# Substitutions in a nanobody against ribosomal protein bS6

The target is bacterial small ribosomal subunit protein bS6.

Target sequence: MRRYEVMLILPAEADESVIGQAVERITKVVAEGGGAVGNIDRWGRKRLAFEIAKQNEGYYVVVDFAAEPTVITELERTLHLADEVLRFKVVVKGAAA

Starting nanobody, numbered sequentially along the chain: EVQLVESGGGVVQPGGSLRLSCAASGFTESIGYMYWYRQAAGIERELIASITLLGFANYVDSVKGRFTISRDNSENTMYLQMNSLRAEDTGLYYCASDEADALTFDPEYFYWGQGTLVTVSS

The two are predicted to dock like this:
């Protein structure tokens, strides 16, 4: 088990349903891989440093989780295919398990 | 000290190919996501491709199908294979990376290379 954070950028106008769907993608993949989701932190609307899909703002959500490294492959694949996810970044917290 | 060094730029005819490299060093953590940007004269620097730790790539529409980003984590090197080059691909190409523990897409927090020039002309 390693600790991770994933940051999502969703459309700036994402409502609770869109945000919930995006978070559910993460929780499902992590749980299916035997991991555990921790904090779900909504950073809210922020200006983008570059245009994504002709938008200058995005809605940021950060999710902490613990998982085996092999889960990250499936998580990145799932988020890559998700239409509501404009960008995502997975980072490793605390390097070694 | 973190350094990103691009190479592989040059002059090429339309329809030609180039392969850019970005060698990274000096990171205290594993390198996270890596990016290619380009800047044509008089235009803002634009993101054109990105690649995750596990090799999932994203491209802007203008390069999709023609450019391929890849990385070799054992060499801490990223590549951009550019095929079917067009005059509008001319510009200064920058490699970028963020800190391994930085949770941001803001370029203010990125490390940047000095750029390598690509010129597509007949």
């Amino acid at each position: 088990m390693r600790r991770y954070e994933v940051m999502l950028i969703l459309p700036a106008e994402a409502d609770e349903s869109v945000i919930g769907q995006a978070v559910e993608r993460i929780t499902k993949v992590v749980a299916e891989g035997g991991g555990a989701v921790g904090n779900i932190d909504r950073w809210g609307r922020k200006r983008l440093a570059f245009e994504i899909a002709k938008q200058n703002e995005g809605y940021y959500v950060v999710v902490d989780f613990a998982a085996e490294p092999t889960v990250i492959t499936e998580l990145e694949r799932t988020l890559h295919l998700a239409d509501e996810v404009l960008r995502f970044k997975v980072v490793v917290k605390g390097a070694a398990a | 000290e973190v350094q990103l060094v691009e190479s592989g730029g040059g002059v090429v005819q339309p329809g030609g190919s180039l392969r850019l490299s970005c060698a990274a060093s000096g990171f205290t953590e594993s390198i996270g996501y890596m990016y290619w940007y380009r800047q044509a004269a008089g235009i803002e620097r634009e993101l054109i491709a990105s690649i995750t730790l596990l090799g999932f790539a994203n491209y802007v529409d203008s390069v999709k199908g023609r450019f391929t980003i890849s990385r070799d984590n054992s060499e801490n090197t990223m590549y951009l294979q550019m095929n079917s080059l067009r005059a509008e691909d001319t510009g200064l190409y920058y490699c970028a990376s963020d800190e391994a523990d930085a949770l941001t897409f803001d370029p203010e927090y990125f490390y940047w290379g000095q750029g390598t020039l690509v010129t597509v002309s007949s």

Every structure and binding outcome here comes from computation rather than experiment.

## Tyrosine in place of Asn58

Consider tyrosine in place of Asn58, in the binder's CDR2. Relative to the starting design, predicted affinity is raised. Asparagine only grazes the target's His80, whereas tyrosine rests against both His80 and Arg87, so the larger ring probably helps by bridging a target helix and strand. Binder Tyr33 also gains a hydrogen bond to the backbone of target Phe88. This variant becomes the current lead.

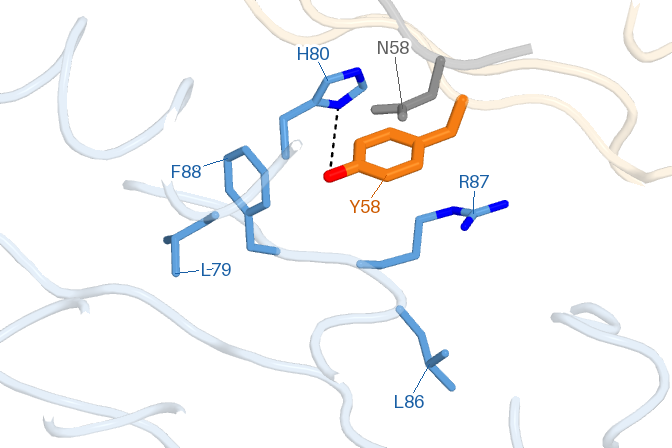
Tyrosine (orange) in place of Asn58 (gray), with target residues including His80 and Arg87 in blue. Throughout, dashed lines are the polar contacts of just the one model drawn; some don't hold up in repeat predictions, and the text doesn't count them.

## Leucine in place of Tyr33

Incorporating leucine in place of Tyr33, in CDR1, is predicted to reduce affinity sharply. Tyrosine lies against the target's Phe88 and Lys89 and hydrogen-bonds to the backbone of Phe88 and Val90. With leucine, no reliable binding arrangement emerges, plausibly because its shorter, nonpolar side chain cannot form those bonds. Tyr33 stays.

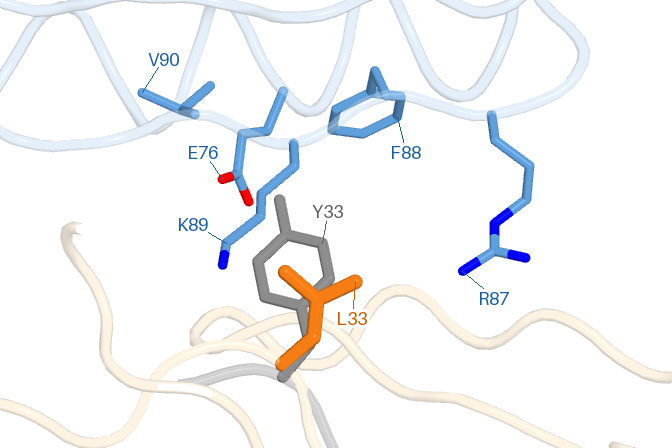
Leucine in place of Tyr33, with target Phe88, Lys89 and Val90.

## Tyrosine in place of Phe56

The variant with tyrosine in place of Phe56, in CDR2, is expected to bind more weakly than the current lead. Both rings contact the target's Glu76, Arg77 and His80, so the local contacts do not explain the drop. Elsewhere, binder Leu54 loses target Ile72, and the CDR3 contacts around target Lys89 rearrange. Phe56 stays.

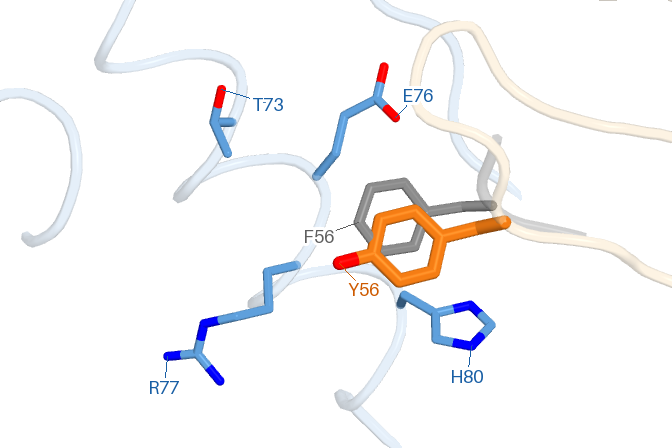
Tyrosine in place of Phe56, with target Glu76, Arg77 and His80.

## Aspartate in place of Ala100 and Leu103, glutamine in place of Ala102

Consider these three CDR3 substitutions together. Predicted affinity falls far below the current lead's, and none is kept. Previously, Ala100 only skims the target, Ala102 bonds through its backbone to target Lys89, and Leu103 nestles among target Glu5, Met7, Trp43, Val62 and Val91. The variant cannot be placed with confidence. A carboxylate in that largely hydrophobic patch is a likely problem, though its effect is not isolated.

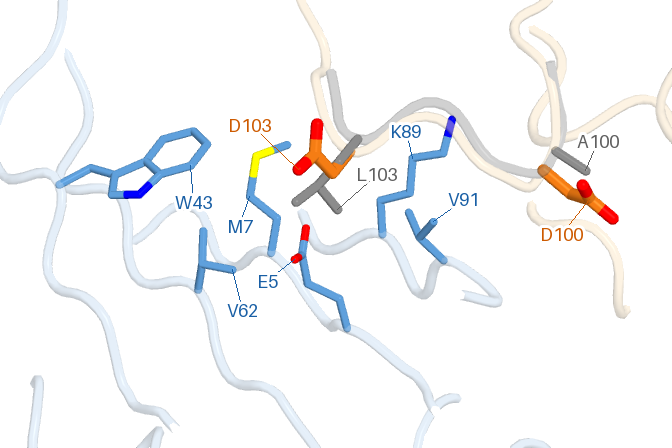
Aspartate in place of Leu103 and Ala100, with target Glu5, Met7, Trp43 and Val91.

## Glycine in place of Thr104

Incorporating glycine in place of Thr104, in CDR3, greatly reduces modelled affinity. Threonine only brushes the target's Met7 and Lys89, so lost contacts hardly explain why the variant yields no dependable complex. Glycine may loosen the loop that positions the neighbouring Leu103 and Phe105. The current lead is unchanged.

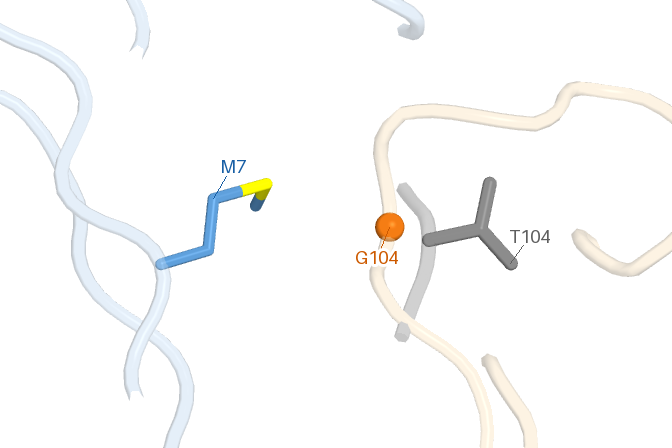
Glycine in place of Thr104, with target Met7.

## Serine in place of Tyr58, arginine in place of Asp98, leucine in place of Asp101

This variant, altered in CDR2 and CDR3, is expected to bind far more weakly than the current lead. It removes Tyr58's ring from target His80 and Arg87 and reverses the charge of Asp98, which forms a salt bridge with target Lys89. Asp101 has only marginal contact with target Val91 and Val92. Either of the first two changes could be costly, but the variant's placement is uncertain and their effects cannot be separated. All three are dropped.

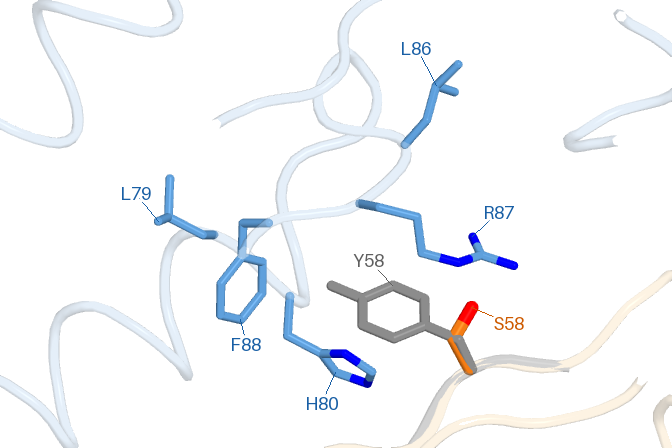
Serine in place of Tyr58, overlaid on the earlier design's pose, with target His80 and Arg87.

## Glutamate in place of Tyr33

Consider glutamate in place of Tyr33. Relative to the current lead, computed affinity is lowered. Tyrosine's ring contacts and bonds to the target backbone give way to a salt bridge with target Arg87, which also gains a hydrogen bond from binder Ser50. Binder Thr52 and Leu54 lose target Phe88 and Thr73, respectively. The new polar contacts may explain why glutamate costs less than leucine, but Tyr33 stays.

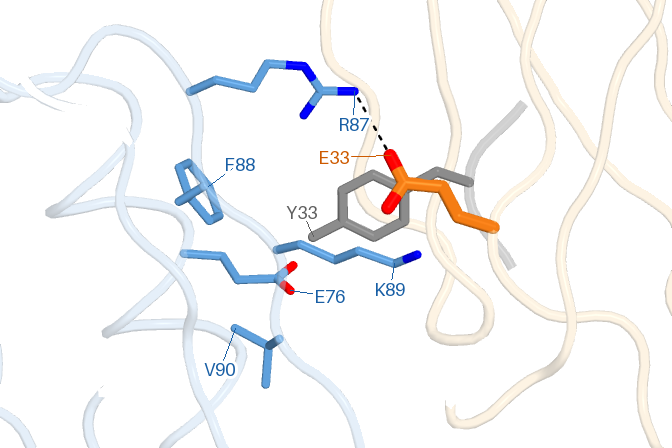
Glutamate in place of Tyr33, with target Arg87, Phe88 and Lys89.

## Glutamate in place of Tyr33 and Leu54, valine in place of Ala102

Incorporating these substitutions, one in each CDR, is predicted to reduce affinity severely. Glu33 forms salt bridges with target Arg87 and Lys89 but lacks tyrosine's bonds to the backbone. Glu54 loses leucine's contact with target Thr73 and sits near the like charge of Glu76, while Val102 loses alanine's backbone bond to Lys89. Binder Leu103 also slips off target Trp43. The loss exceeds that from Glu33 alone, but cannot be pinned on either added substitution. The current lead stands.

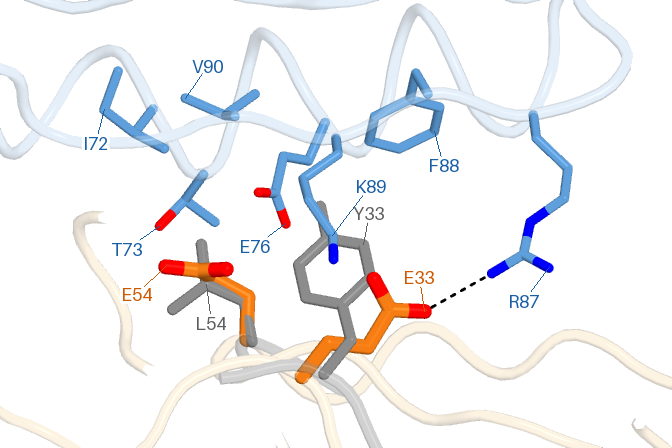
Glutamate in place of Tyr33 and Leu54, with target Thr73, Glu76, Arg87 and Lys89.

## Lysine in place of Leu103

The variant with lysine in place of Leu103 is expected to bind much more weakly than the current lead. Leucine fits against the target's Met7, Trp43, Val62 and Val91, while lysine gives no trustworthy bound structure. Burying a charge there probably costs more than pairing with nearby target Glu5 could repay. Leu103 stays.

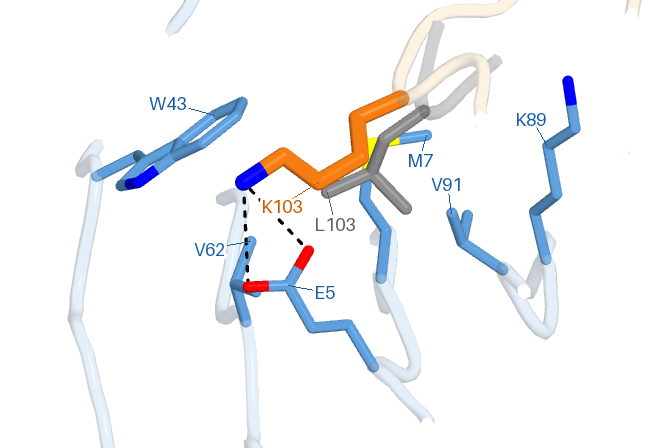
Lysine in place of Leu103, with target Glu5, Met7, Trp43 and Val62.

## Phenylalanine in place of Tyr33, proline in place of Tyr58, glutamine in place of Pro107

Consider these substitutions across the three CDRs. Predicted affinity is lowered drastically, and the current lead is retained. Position 33 loses its hydrogen-bonding hydroxyl, position 58 its ring against target His80 and Arg87, and position 107 the proline that meets target Ala49. No convincing complex results, and with three simultaneous changes, this does not show what the hydroxyl alone is worth.

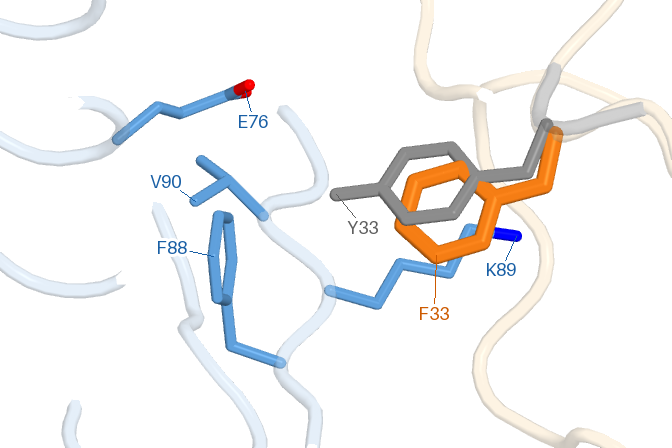
Phenylalanine in place of Tyr33, overlaid on the earlier design's pose, with target Phe88, Lys89 and Val90.

## Glutamate in place of Leu54

Incorporating glutamate in place of Leu54 alone is predicted to boost affinity. This CDR2 residue keeps leucine's contacts with target Ile72, Thr73 and Glu76, adding a hydrogen bond to Thr73 and a backbone bond to Glu76. These apparently outweigh the loss of binder Glu99's backbone bond to target Lys89. The close approach of like charges seen in the earlier combination thus seems to depend on context. This variant becomes the current lead.

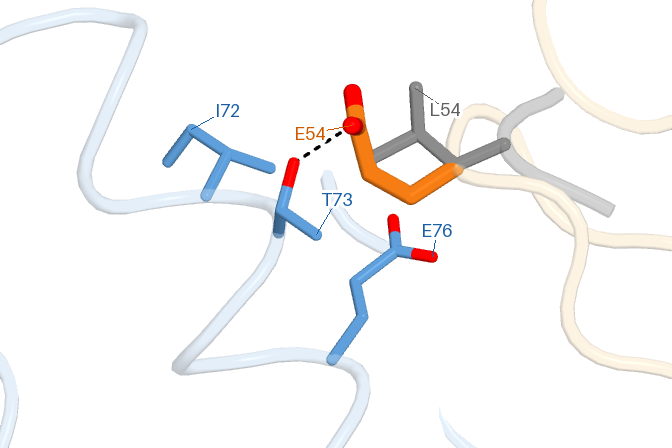
Glutamate in place of Leu54, with target Ile72, Thr73 and Glu76.

## Methionine in place of Tyr33

The variant with methionine in place of Tyr33 is expected to bind far more weakly than the current lead. In that lead, tyrosine bonds to the backbone of target Phe88 and leans on Lys89. Methionine leaves the binding mode unresolved, suggesting, as leucine does, that hydrophobic bulk is not enough here. Tyr33 stays.

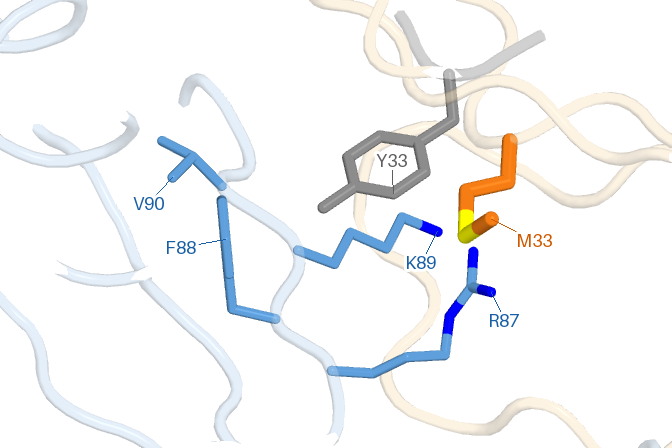
Methionine in place of Tyr33, with target Phe88, Lys89 and Val90.

## Leucine in place of Phe56

Consider leucine in place of Phe56. Relative to the current lead, modelled affinity is lowered. Leucine still meets target Glu76 and His80 but misses Arg77, so the broader ring probably covers this helix better. Binder Ala102 also loses its backbone bond to target Lys89, and new contacts from binder Tyr35 and Leu53 do not appear to compensate. Phe56 stays.

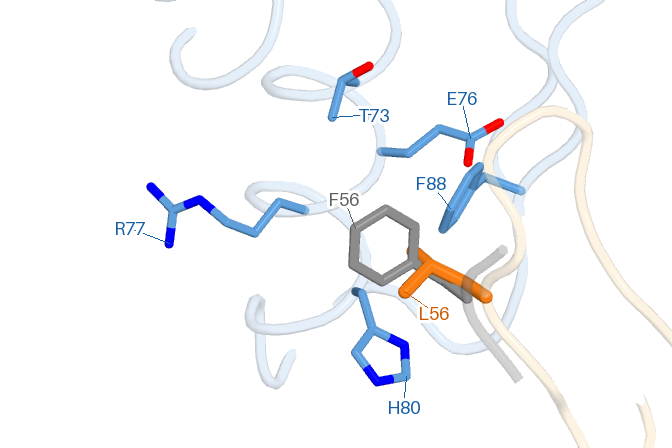
Leucine in place of Phe56, with target Glu76, Arg77 and His80.

## Leucine in place of Thr104

Incorporating leucine in place of Thr104 boosts predicted affinity. In the current lead, threonine contributes a backbone hydrogen bond to target Lys89. Leucine keeps it and also reaches target Met7, Trp43 and Tyr60, probably extending the hydrophobic surface buried by binder Leu103. The substitution is carried forward.

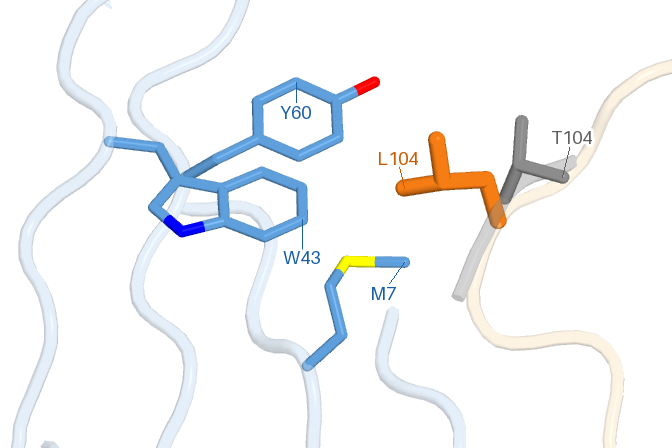
Leucine in place of Thr104, with target Met7, Trp43 and Tyr60.

## Isoleucine in place of Thr28, aspartate in place of Glu99, serine in place of Asp101

This variant is expected to bind more strongly than the current lead. Position 28, in CDR1, makes no lasting target contact before or after. In CDR3, Asp99 gains a backbone bond to target Lys89, while Ser101 grazes target Val91 and no longer Val92. Binder Glu54 and Leu104 lose their backbone bonds to the target. The contacts do not clearly explain the gain, and no single substitution can be credited. All three join the current lead.

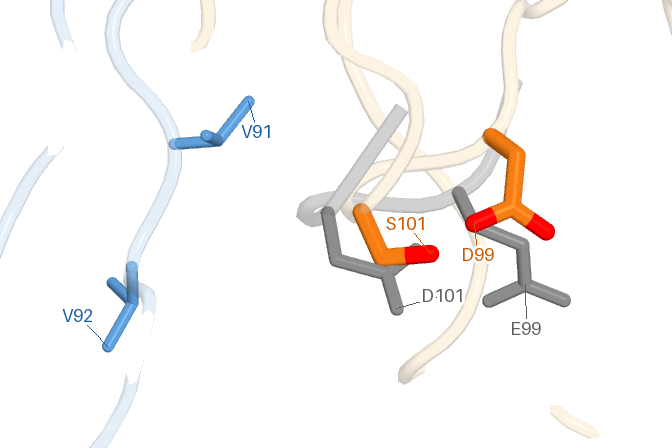
Serine in place of Asp101 and aspartate in place of Glu99, with target Val91 and Val92.

## Phenylalanine in place of Ser50

Consider phenylalanine in place of the binder's Ser50, in CDR2. Relative to the current lead, predicted affinity is lowered. Serine scarcely reaches target Arg87, whereas the ring presses against both Arg87 and the target's own Phe50. The added contacts do not explain the loss, though crowding is one possibility. Ser50 stays.

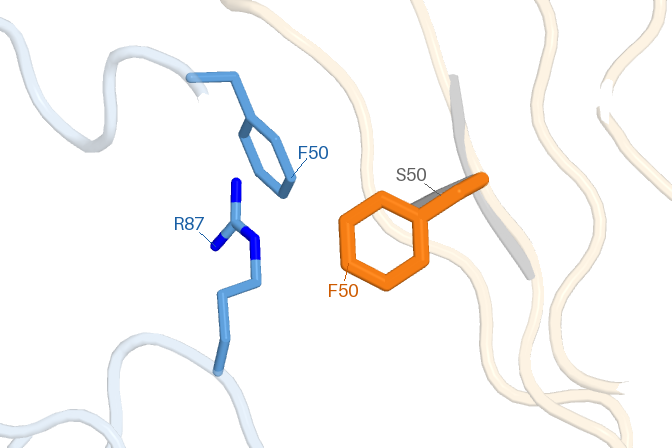
Phenylalanine in place of binder Ser50, with target Phe50 and Arg87.

## Tyrosine in place of Leu103

Incorporating tyrosine in place of Leu103 is predicted to reduce affinity greatly. Tyrosine keeps leucine's partners and adds a hydrogen bond to target Glu5. However, binder Leu104 trades target Trp43 and Tyr60 for Arg87, Phe88 and Lys89, and binder Ala57 loses its backbone bond to target His80. The larger ring seems to fit only by displacing its neighbour. Leu103 stays.

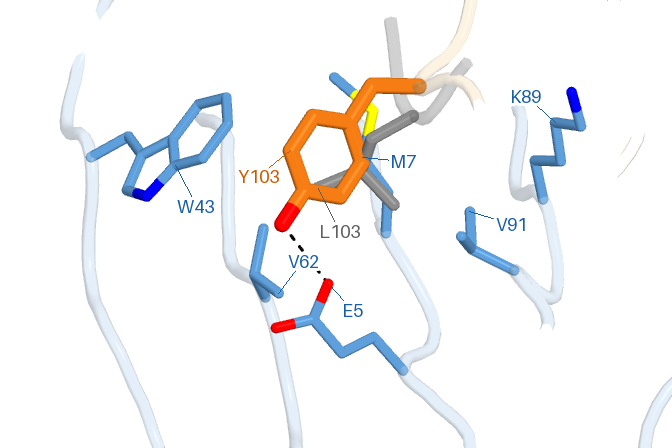
Tyrosine in place of Leu103, with target Glu5, Met7, Trp43 and Val62.

## The final design and what bS6 wants from a binder

The best design overall carries Ile28, Glu54, Tyr58, Asp99, Ser101 and Leu104. It is predicted to bind far better than the starting nanobody, with a confidently modelled interface.

Final sequence: EVQLVESGGGVVQPGGSLRLSCAASGFIESIGYMYWYRQAAGIERELIASITLEGFAYYVDSVKGRFTISRDNSENTMYLQMNSLRAEDTGLYYCASDDASALLFDPEYFYWGQGTLVTVSS

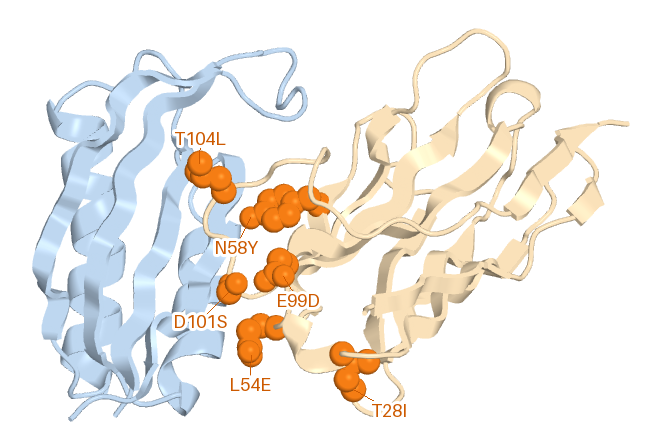
The final complex, with the target pale blue, the binder pale orange and the side chains that differ from the start as orange spheres.

On the target's sheet, the predictions favor a hydrophobic stretch of CDR3. Binder Leu103 and Leu104 cover the patch around target Met7 and Trp43, while binder Phe105, never varied, contacts target Met7, Ile9 and Phe50. Target Lys89 pairs with binder Asp98 and bonds to the backbone at binder positions 99 and 102. At position 33, tyrosine is preferred, probably because it combines a ring with hydrogen bonding to the target backbone.

Along the target's helix, the predictions favor glutamate at binder position 54 to bond with Thr73, phenylalanine at 56 to cover Glu76, Arg77 and His80, and tyrosine at 58 to span His80 and strand residue Arg87.

They disfavor charge or a bulky ring at binder position 103, glycine at 104, phenylalanine at 50, leucine or tyrosine at 56, and leucine, methionine or glutamate at 33.